# Mutating a minibinder against a CYTH domain-containing protein

Target, a CYTH domain-containing protein from Acidobacteriota (possibly a single domain of it): MDNTTRTEYRRIFLFDSLPEPLTPASEHIQLFDNYIHETRLRLRSIRYPQTKTWRRSLEKLQFTDGSGISICEVSAIELSEYEHAVFEPFEGTEIRKNRYESRHEGRAVALDIYLGKLWGLNRGRIDFASEMEMRAFRLPDYAAIDVSDDQFFYDGNLVNLTFADVQARVAEMLQAKEKAG

Starting design, a 75-residue minibinder: GKKYSREEIERMISILEALIEKLKDFFSDGDDKSAKVIIKKLEKKLKKLKKLDGDPDGDDDEDDDDEEDFEEREE

Here is the predicted structure of the unmutated complex.
Amino acid sequence: MDNTTRTEYRRIFLFDSLPEPLTPASEHIQLFDNYIHETRLRLRSIRYPQTKTWRRSLEKLQFTDGSGISICEVSAIELSEYEHAVFEPFEGTEIRKNRYESRHEGRAVALDIYLGKLWGLNRGRIDFASEMEMRAFRLPDYAAIDVSDDQFFYDGNLVNLTFADVQARVAEMLQAKEKAG
Amino acid sequence: GKKYSREEIERMISILEALIEKLKDFFSDGDDKSAKVIIKKLEKKLKKLKKLDGDPDGDDDEDDDDEEDFEEREE
């Protein structure tokens, strides 16, 4: 039974650089996410550099209306190498990122360093067991901007963008925050 | 573009049959139509592989039924 479905409660934020003691040479995994065109599906391949092994999955994401990217139902099936190859004829667009792990107040923090067209984008993620815990949590001091409520920052949308597009969105968000404050 | 042995074709058939079963369980009643088209395309690939292997596929007898047996439009 490889098929699983779960609800994820997450906070998503941007940051400028890996917090100490992490450096680019620190242990990380490599994510290759291919978003299959005209679907809500992604083919996720994860490379574990220390063991030189791979895990591959087909994933379906469905965000709760009004939650931005903070509340998501995720369904996944794990794929063998041979099953994954069956999907090669289906067109998609790929995101590549390196995922580092940190901890903040006892919780694991995933810190994604984007590559390719999105080089310069750094996105953090923290998972929670409930919406209440998610909303009450204070993000780390190195979190530059909370983007949990903004669908723009879903990887399925980002995959069609460049870092310049992200910079423009961030500037817009900061201008709106300044006027509200 | 690689030419495959009979053993390789049979292995591909087995993998594809198992994958199609997983995908049918994976896609629920609320899935978009594009995801279900993936299964349809894979089933067509499976049918072609079985013809290469010489395995009778259990539809009409060696005919390509895409046209004749497949359908008469009820006009």

The site centred on a hydrophobic surface formed by target residues Leu41, Ile77, Val86, Phe87 and Phe90, bordered by polar ones such as Thr39, Arg40, Lys60 and Glu83. The binder met it with two helices and the loop between them. Helix 1 supplied Ile15, Leu16, Leu19, Lys22, Leu23, Phe26 and Phe27, the loop Asp31, and helix 2 Ser34, Ile38, Lys41 and Leu42.

All structures and binding outcomes here are computed predictions, and none was tested by experiment. Each mutant was built on and compared with the baseline, the best design up to that point.

## 1. L42I

The L42I mutant was predicted to bind about as well as the starting design, which remained the baseline. Leucine and isoleucine at this helix 2 position both rested against target Val86 and Phe90, suggesting that moving the branch point of an equally sized side chain mattered little.

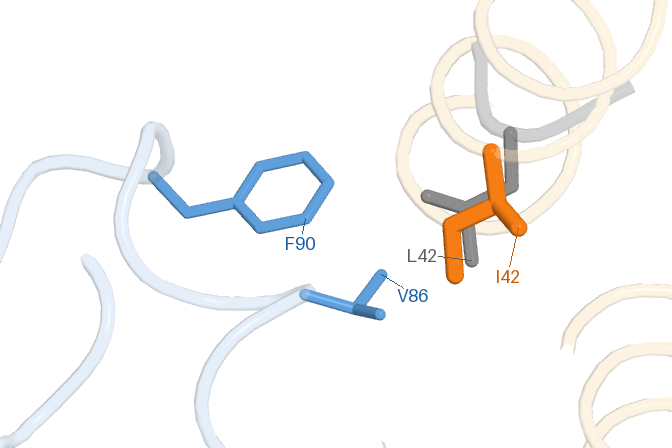
L42I beside target Val86 and Phe90, with the old side chain gray, the new one orange and target residues blue. Each close-up shows one of several predicted models, with close polar atoms joined by dashes; the text goes by what most predictions agree on, which may be fewer bonds.

## 2. L23A and D31E

Together, L23A and D31E were expected to give a weaker binder and were not kept. In helix 1, Leu23 had lain against target Phe87, whereas the small alanine only grazed target Ile77. In the loop, Glu31 retained the charge of Asp31 but not its salt bridge to target Lys60, which paired with binder Asp32 instead. Either mutation could have been responsible.

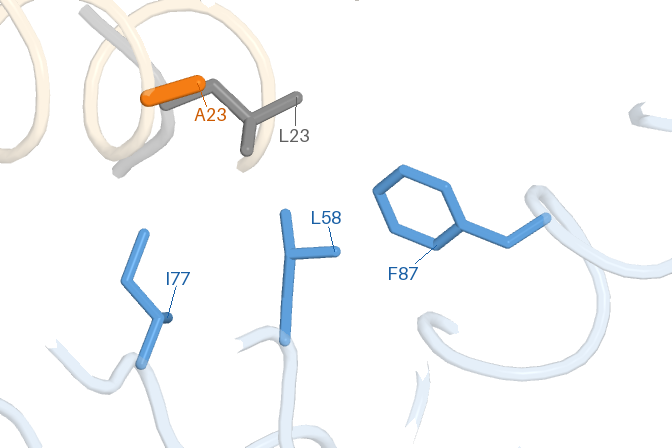
L23A with target Leu58, Ile77 and Phe87.

## 3. I38W

I38W was predicted to bind far worse and was discarded. Ile38, in helix 2, had contacted target Phe90. The mutant could not be placed reliably on the target, so its contacts are unknown, but the indole ring was plausibly too large for the space that isoleucine had filled.

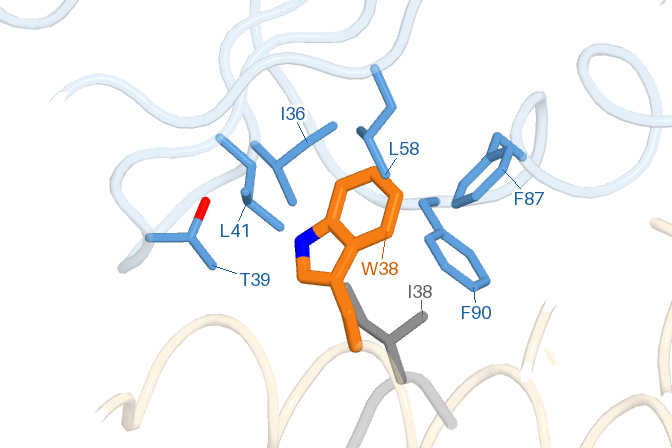
I38W with target Ile36, Thr39, Leu41, Leu58, Phe87 and Phe90.

## 4. K45M

With K45M, the design was predicted to bind more tightly and became the baseline. Lys45, in helix 2, had made no lasting contact, while methionine lightly touched target Val86 and Pro89. An uncharged, flexible side chain probably suited this nonpolar edge better.

The benefit may also have been indirect. Binder Lys22 and Ser34 gained hydrogen bonds to the backbone of target Glu78 and Arg40, respectively, and binder Val37 reached target Thr39, although binder Leu42 lost touch with target Val86.

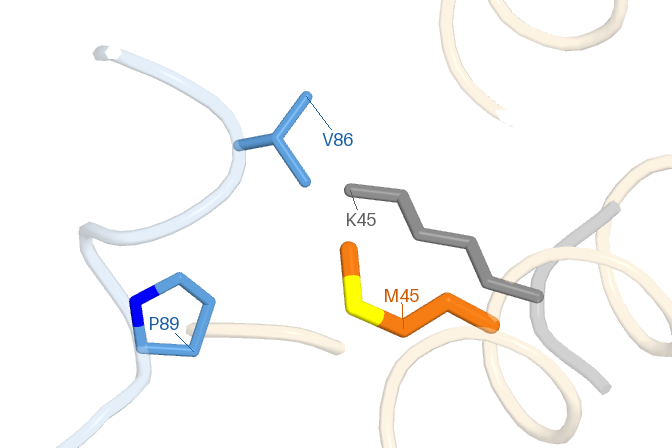
K45M with target Val86 and Pro89.

## 5. I15V

Predicted binding was essentially unchanged by I15V, so the baseline kept Ile15. Both residues contacted target Tyr82 and Glu83 from helix 1, and the extra carbon of isoleucine appeared dispensable.

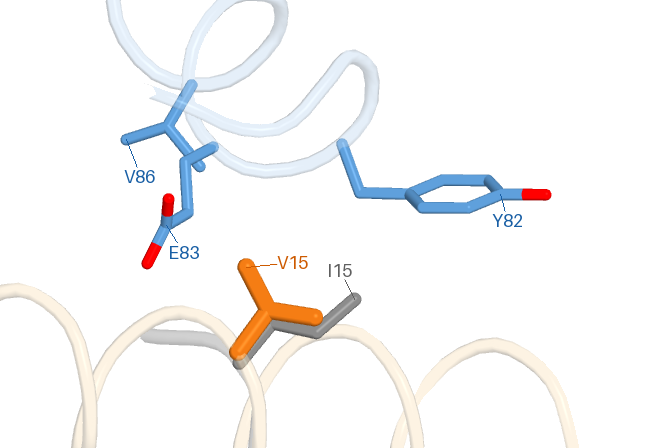
I15V with target Tyr82, Glu83 and Val86.

## 6. L19F, F26Q, S28Q and D31W

The mutant combining L19F, F26Q, S28Q and D31W was predicted to bind more weakly and was set aside. Binder Phe26 had covered target residues Leu58 to Lys60 and Ser75 to Ile77, of which glutamine retained only Ile77. The binder shifted, and its Trp31 took over that surface, giving up the salt bridges from Asp31 to target Arg40 and Lys60.

Binder Phe19 added a contact with target Leu79, while Gln28 lost the marginal one that serine had made with target Lys60. The new aromatic contacts may not have repaid these losses, but the four effects could not be separated.

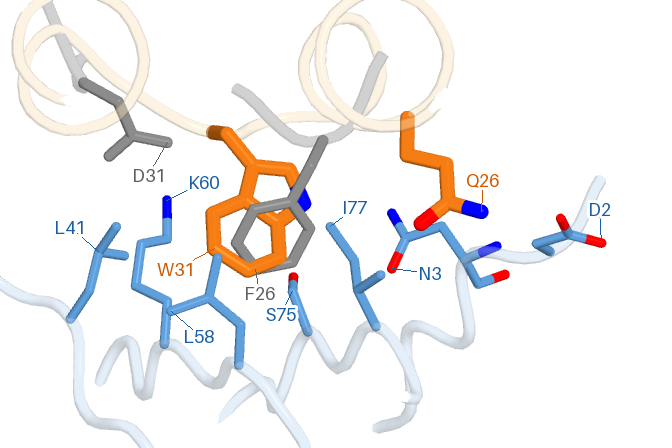
F26Q and D31W with target residues including Leu41, Leu58, Lys60, Ser75 and Ile77.

## 7. F26N and I38K

Pairing F26N with I38K was expected to yield a far weaker binder, and the baseline stood. Binder Phe26 had lain across the target's strands, and binder Ile38 had sat among target Ile36, Thr39, Leu41, Phe87 and Phe90. No dependable binding arrangement emerged for the mutant. Losing the ring, placing a charge in largely nonpolar surroundings, or both could explain the result.

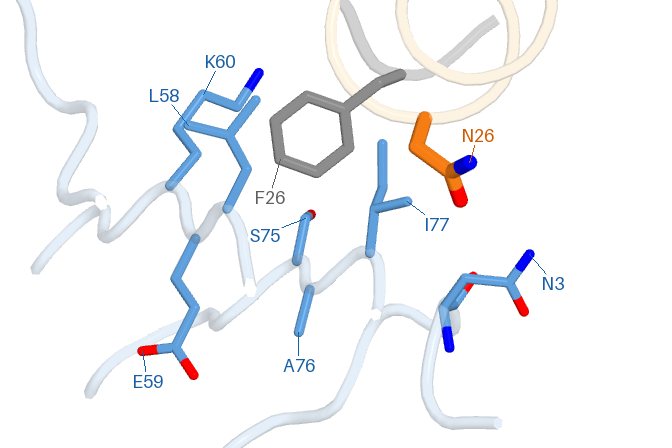
F26N with target residues including Leu58, Lys60, Ser75 and Ile77.

## 8. G1M, K22R, K33G and K44R

A mutant carrying G1M, K22R, K33G and K44R was predicted to bind better, and all four mutations entered the baseline. In helix 1, Arg22 preserved the lysine's salt bridge to target Glu83 and its hydrogen bond to the backbone of target Glu78. It traded a salt bridge with target Asp2 for a hydrogen bond to target Asn3 and contact with target Met1. Nearby, binder Phe26 gained target Thr4 but lost target Leu58 and Glu59.

The binder's new Met1, Gly33 and Arg44 made no persistent contacts. Arginine at position 22, able to donate hydrogen bonds in several directions, was therefore a plausible contributor, though it was never tested alone.

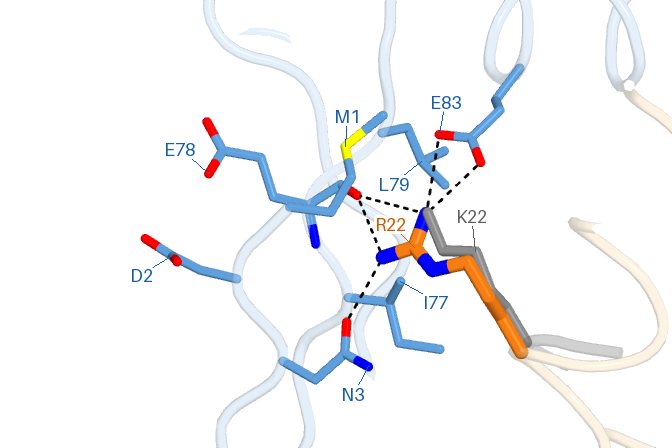
K22R with target residues including Met1, Asp2, Asn3, Glu78 and Glu83.

## 9. L42Y

L42Y was predicted to bind far more weakly and was dropped. Leu42 had touched only target Phe90 in this baseline, while tyrosine also reached target Val86 and Phe87. However, binder Leu19 lost its contact with target Val86. Since isoleucine had been tolerated here, the bulkier ring may have crowded the interface or brought its hydroxyl into a nonpolar patch.

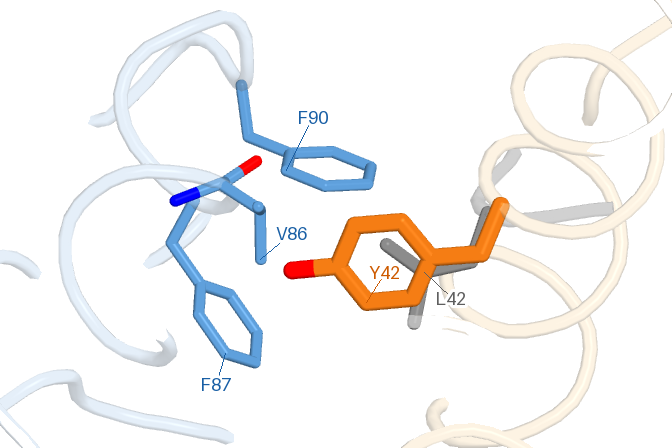
L42Y with target Val86, Phe87 and Phe90.

## 10. E7K, I15V, S34A and E72P

The combination of E7K, I15V, S34A and E72P was predicted to bind worse and was not adopted. Binder positions 7 and 72 had no stable target contacts before or after, and Val15 still met target Tyr82 and Glu83. In helix 2, Ala34 stayed against target Thr39 but lost serine's contact with target Leu41 and its hydrogen bond to the backbone of target Arg40. That was the clearest local loss, although this mutant did not isolate it.

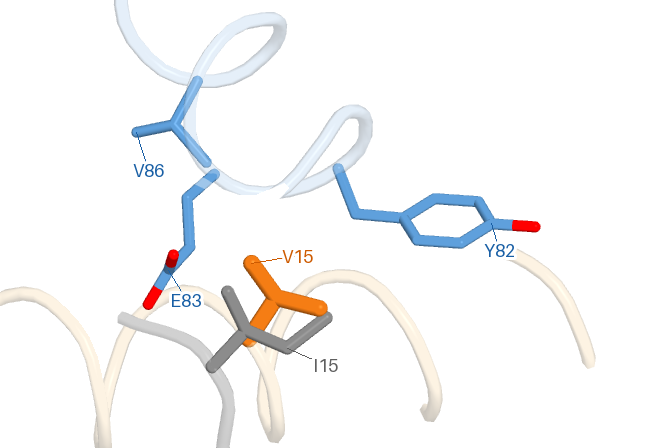
I15V with target Tyr82, Glu83 and Val86.

## 11. L16V

The L16V mutant was expected to bind comparably to the baseline and was not carried forward. The shorter side chain still reached target Val86 from helix 1. Binder Ile38 lost contact with target Phe87, at no evident cost.

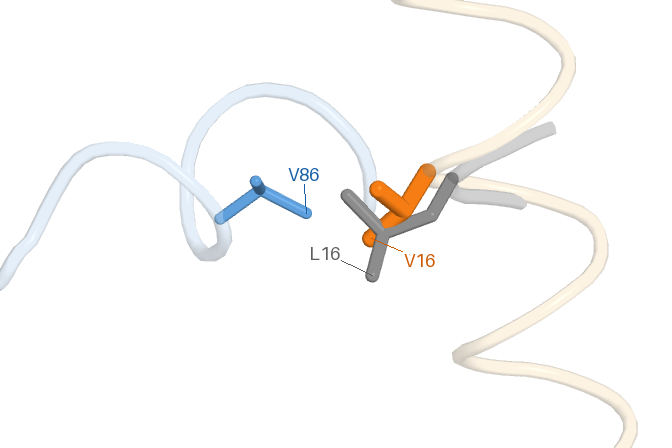
L16V with target Val86.

## 12. R73V

R73V made no appreciable difference to predicted binding, and Arg73 was retained. Neither residue engaged the target from this loop near the binder's C-terminus, consistent with the neutral outcome.

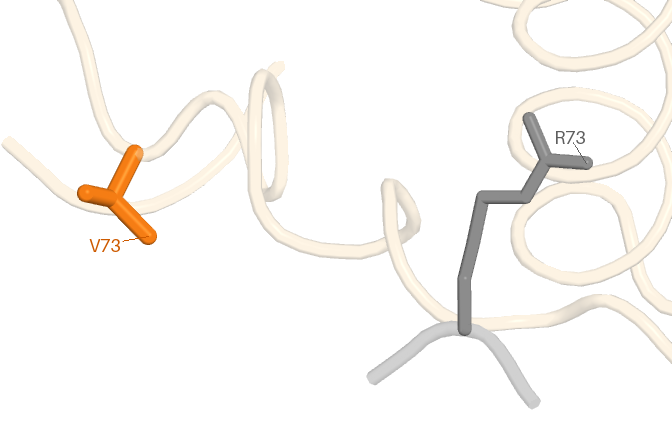
R73V, with the old binder laid onto the new pose and no target residue near enough to draw.

## 13. G30D and D66E

With G30D and D66E, the design was expected to be a stronger binder, and it replaced the baseline. Gly30, in the loop between the interface helices, had only brushed target Lys60, whereas aspartate formed a salt bridge with it. Target Ile77 also gained contacts with binder Arg22 and Leu23 while losing binder Phe27. Position 66, in helix 3, stayed out of the interface, so the new charge pair was the likelier cause, although the mutations were only tested together.

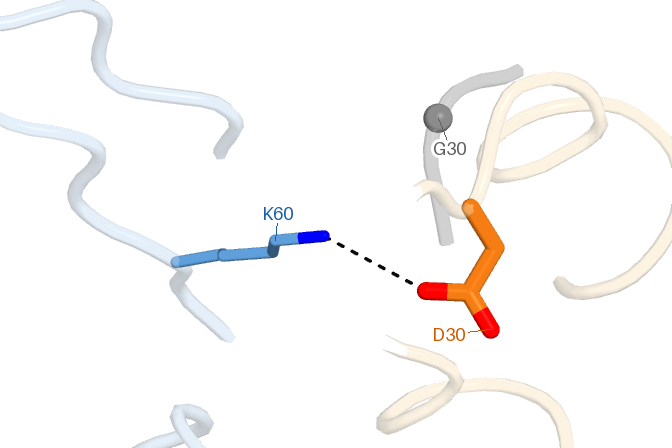
G30D with target Lys60, the old binder laid onto the new pose.

## 14. E10K

After E10K, the design was predicted to bind much as before, and the baseline kept Glu10. This helix 1 position held no consistent target contact with either charge, which probably explains why the reversal was tolerated.

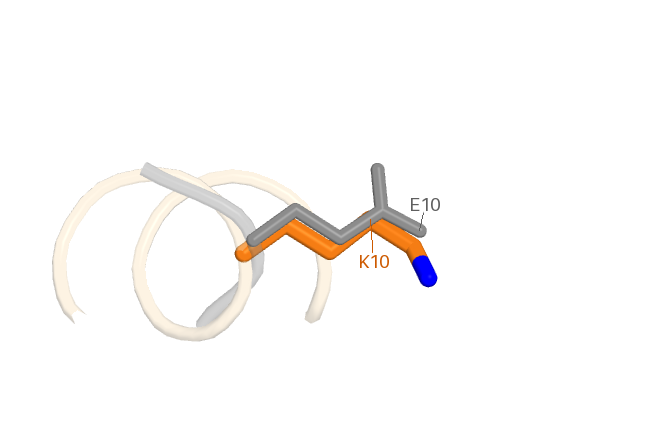
E10K, with no target residue near enough to draw.

## 15. S34A

On its own, S34A was predicted to bind far worse and was rejected. Removing the hydroxyl again cost the hydrogen bond to the backbone of target Arg40 and the contact with target Leu41. Helix 1 contacts changed too: binder Arg22 exchanged target Asn3 for Asp2, and both Arg22 and Leu23 left target Ile77.

The serine probably helped hold the binder in register. This agreed with the decline in mutant 10, though the contacts did not clearly explain why the penalty was larger here.

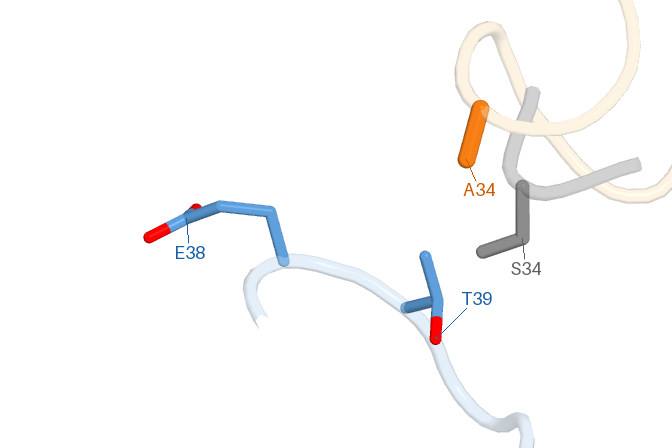
S34A with target Glu38 and Thr39, the old binder laid onto the new pose.

## 16. I15Y

I15Y was expected to make a weaker binder, leaving the baseline in place. Tyrosine kept the contact with target Tyr82 but not with target Glu83, and the adjacent binder Leu16 lost target Val86. Given that valine had been tolerated, this part of helix 1 seemed to fit a compact side chain better than a large ring.

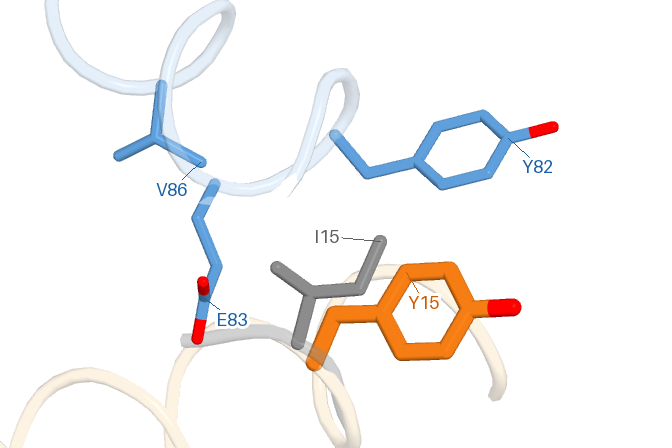
I15Y with target Tyr82, Glu83 and Val86.

## The final design and what the target favored

Mutant 13 was the best design overall: MKKYSREEIERMISILEALIERLKDFFSDDDDGSAKVIIKKLERMLKKLKKLDGDPDGDDDEDDDEEEDFEEREE

It carried G1M, K22R, G30D, K33G, K44R, K45M and D66E, and was predicted to bind far better than the starting design, with a confidently modelled interface.

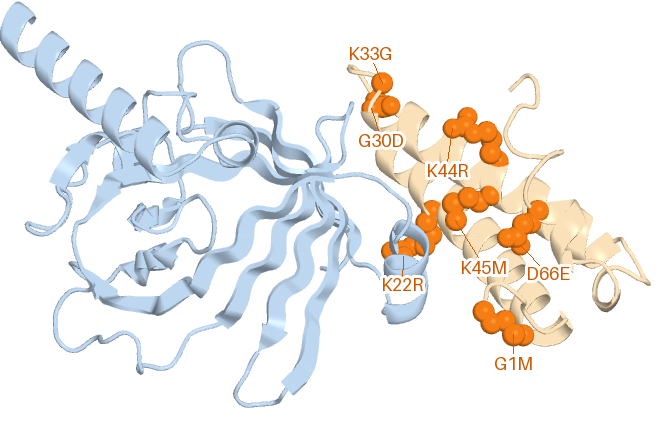
The final complex, with the target pale blue, the binder pale orange and side chains that differ from the start as orange spheres.

The predictions favored a hydrophobic core of moderately sized aliphatic side chains. Binder Ile15, Leu16 and Leu19 lined the target helix spanning Tyr82 to Phe87, Ile38 and Leu42 met target Phe90, and Met45 extended the patch to target Pro89. Aromatic side chains sat toward the target's strands, with binder Phe26 on Ser75 to Ile77 and binder Phe27 on Leu41.

Around this core, the predictions favored specific polar partners. Best supported was serine at position 34, bonded to the backbone of target Arg40. Arginine at 22, facing target Asn3, Glu78 and Glu83, and aspartate at 30, facing target Lys60, each arrived alongside other mutations. Binder Asp32 also paired with target Arg40 and Lys60.

Conservative aliphatic swaps at 15, 16 and 42 were neutral, as were mutations outside the interface at 10 and 73. The predictions disfavored large aromatics at 15, 38 and 42, even where they touched more of the target, and removal of the Ser34 hydroxyl. Less directly, the combined mutants argued against alanine at 23, polar residues at 26, replacing Asp31, and lysine at 38.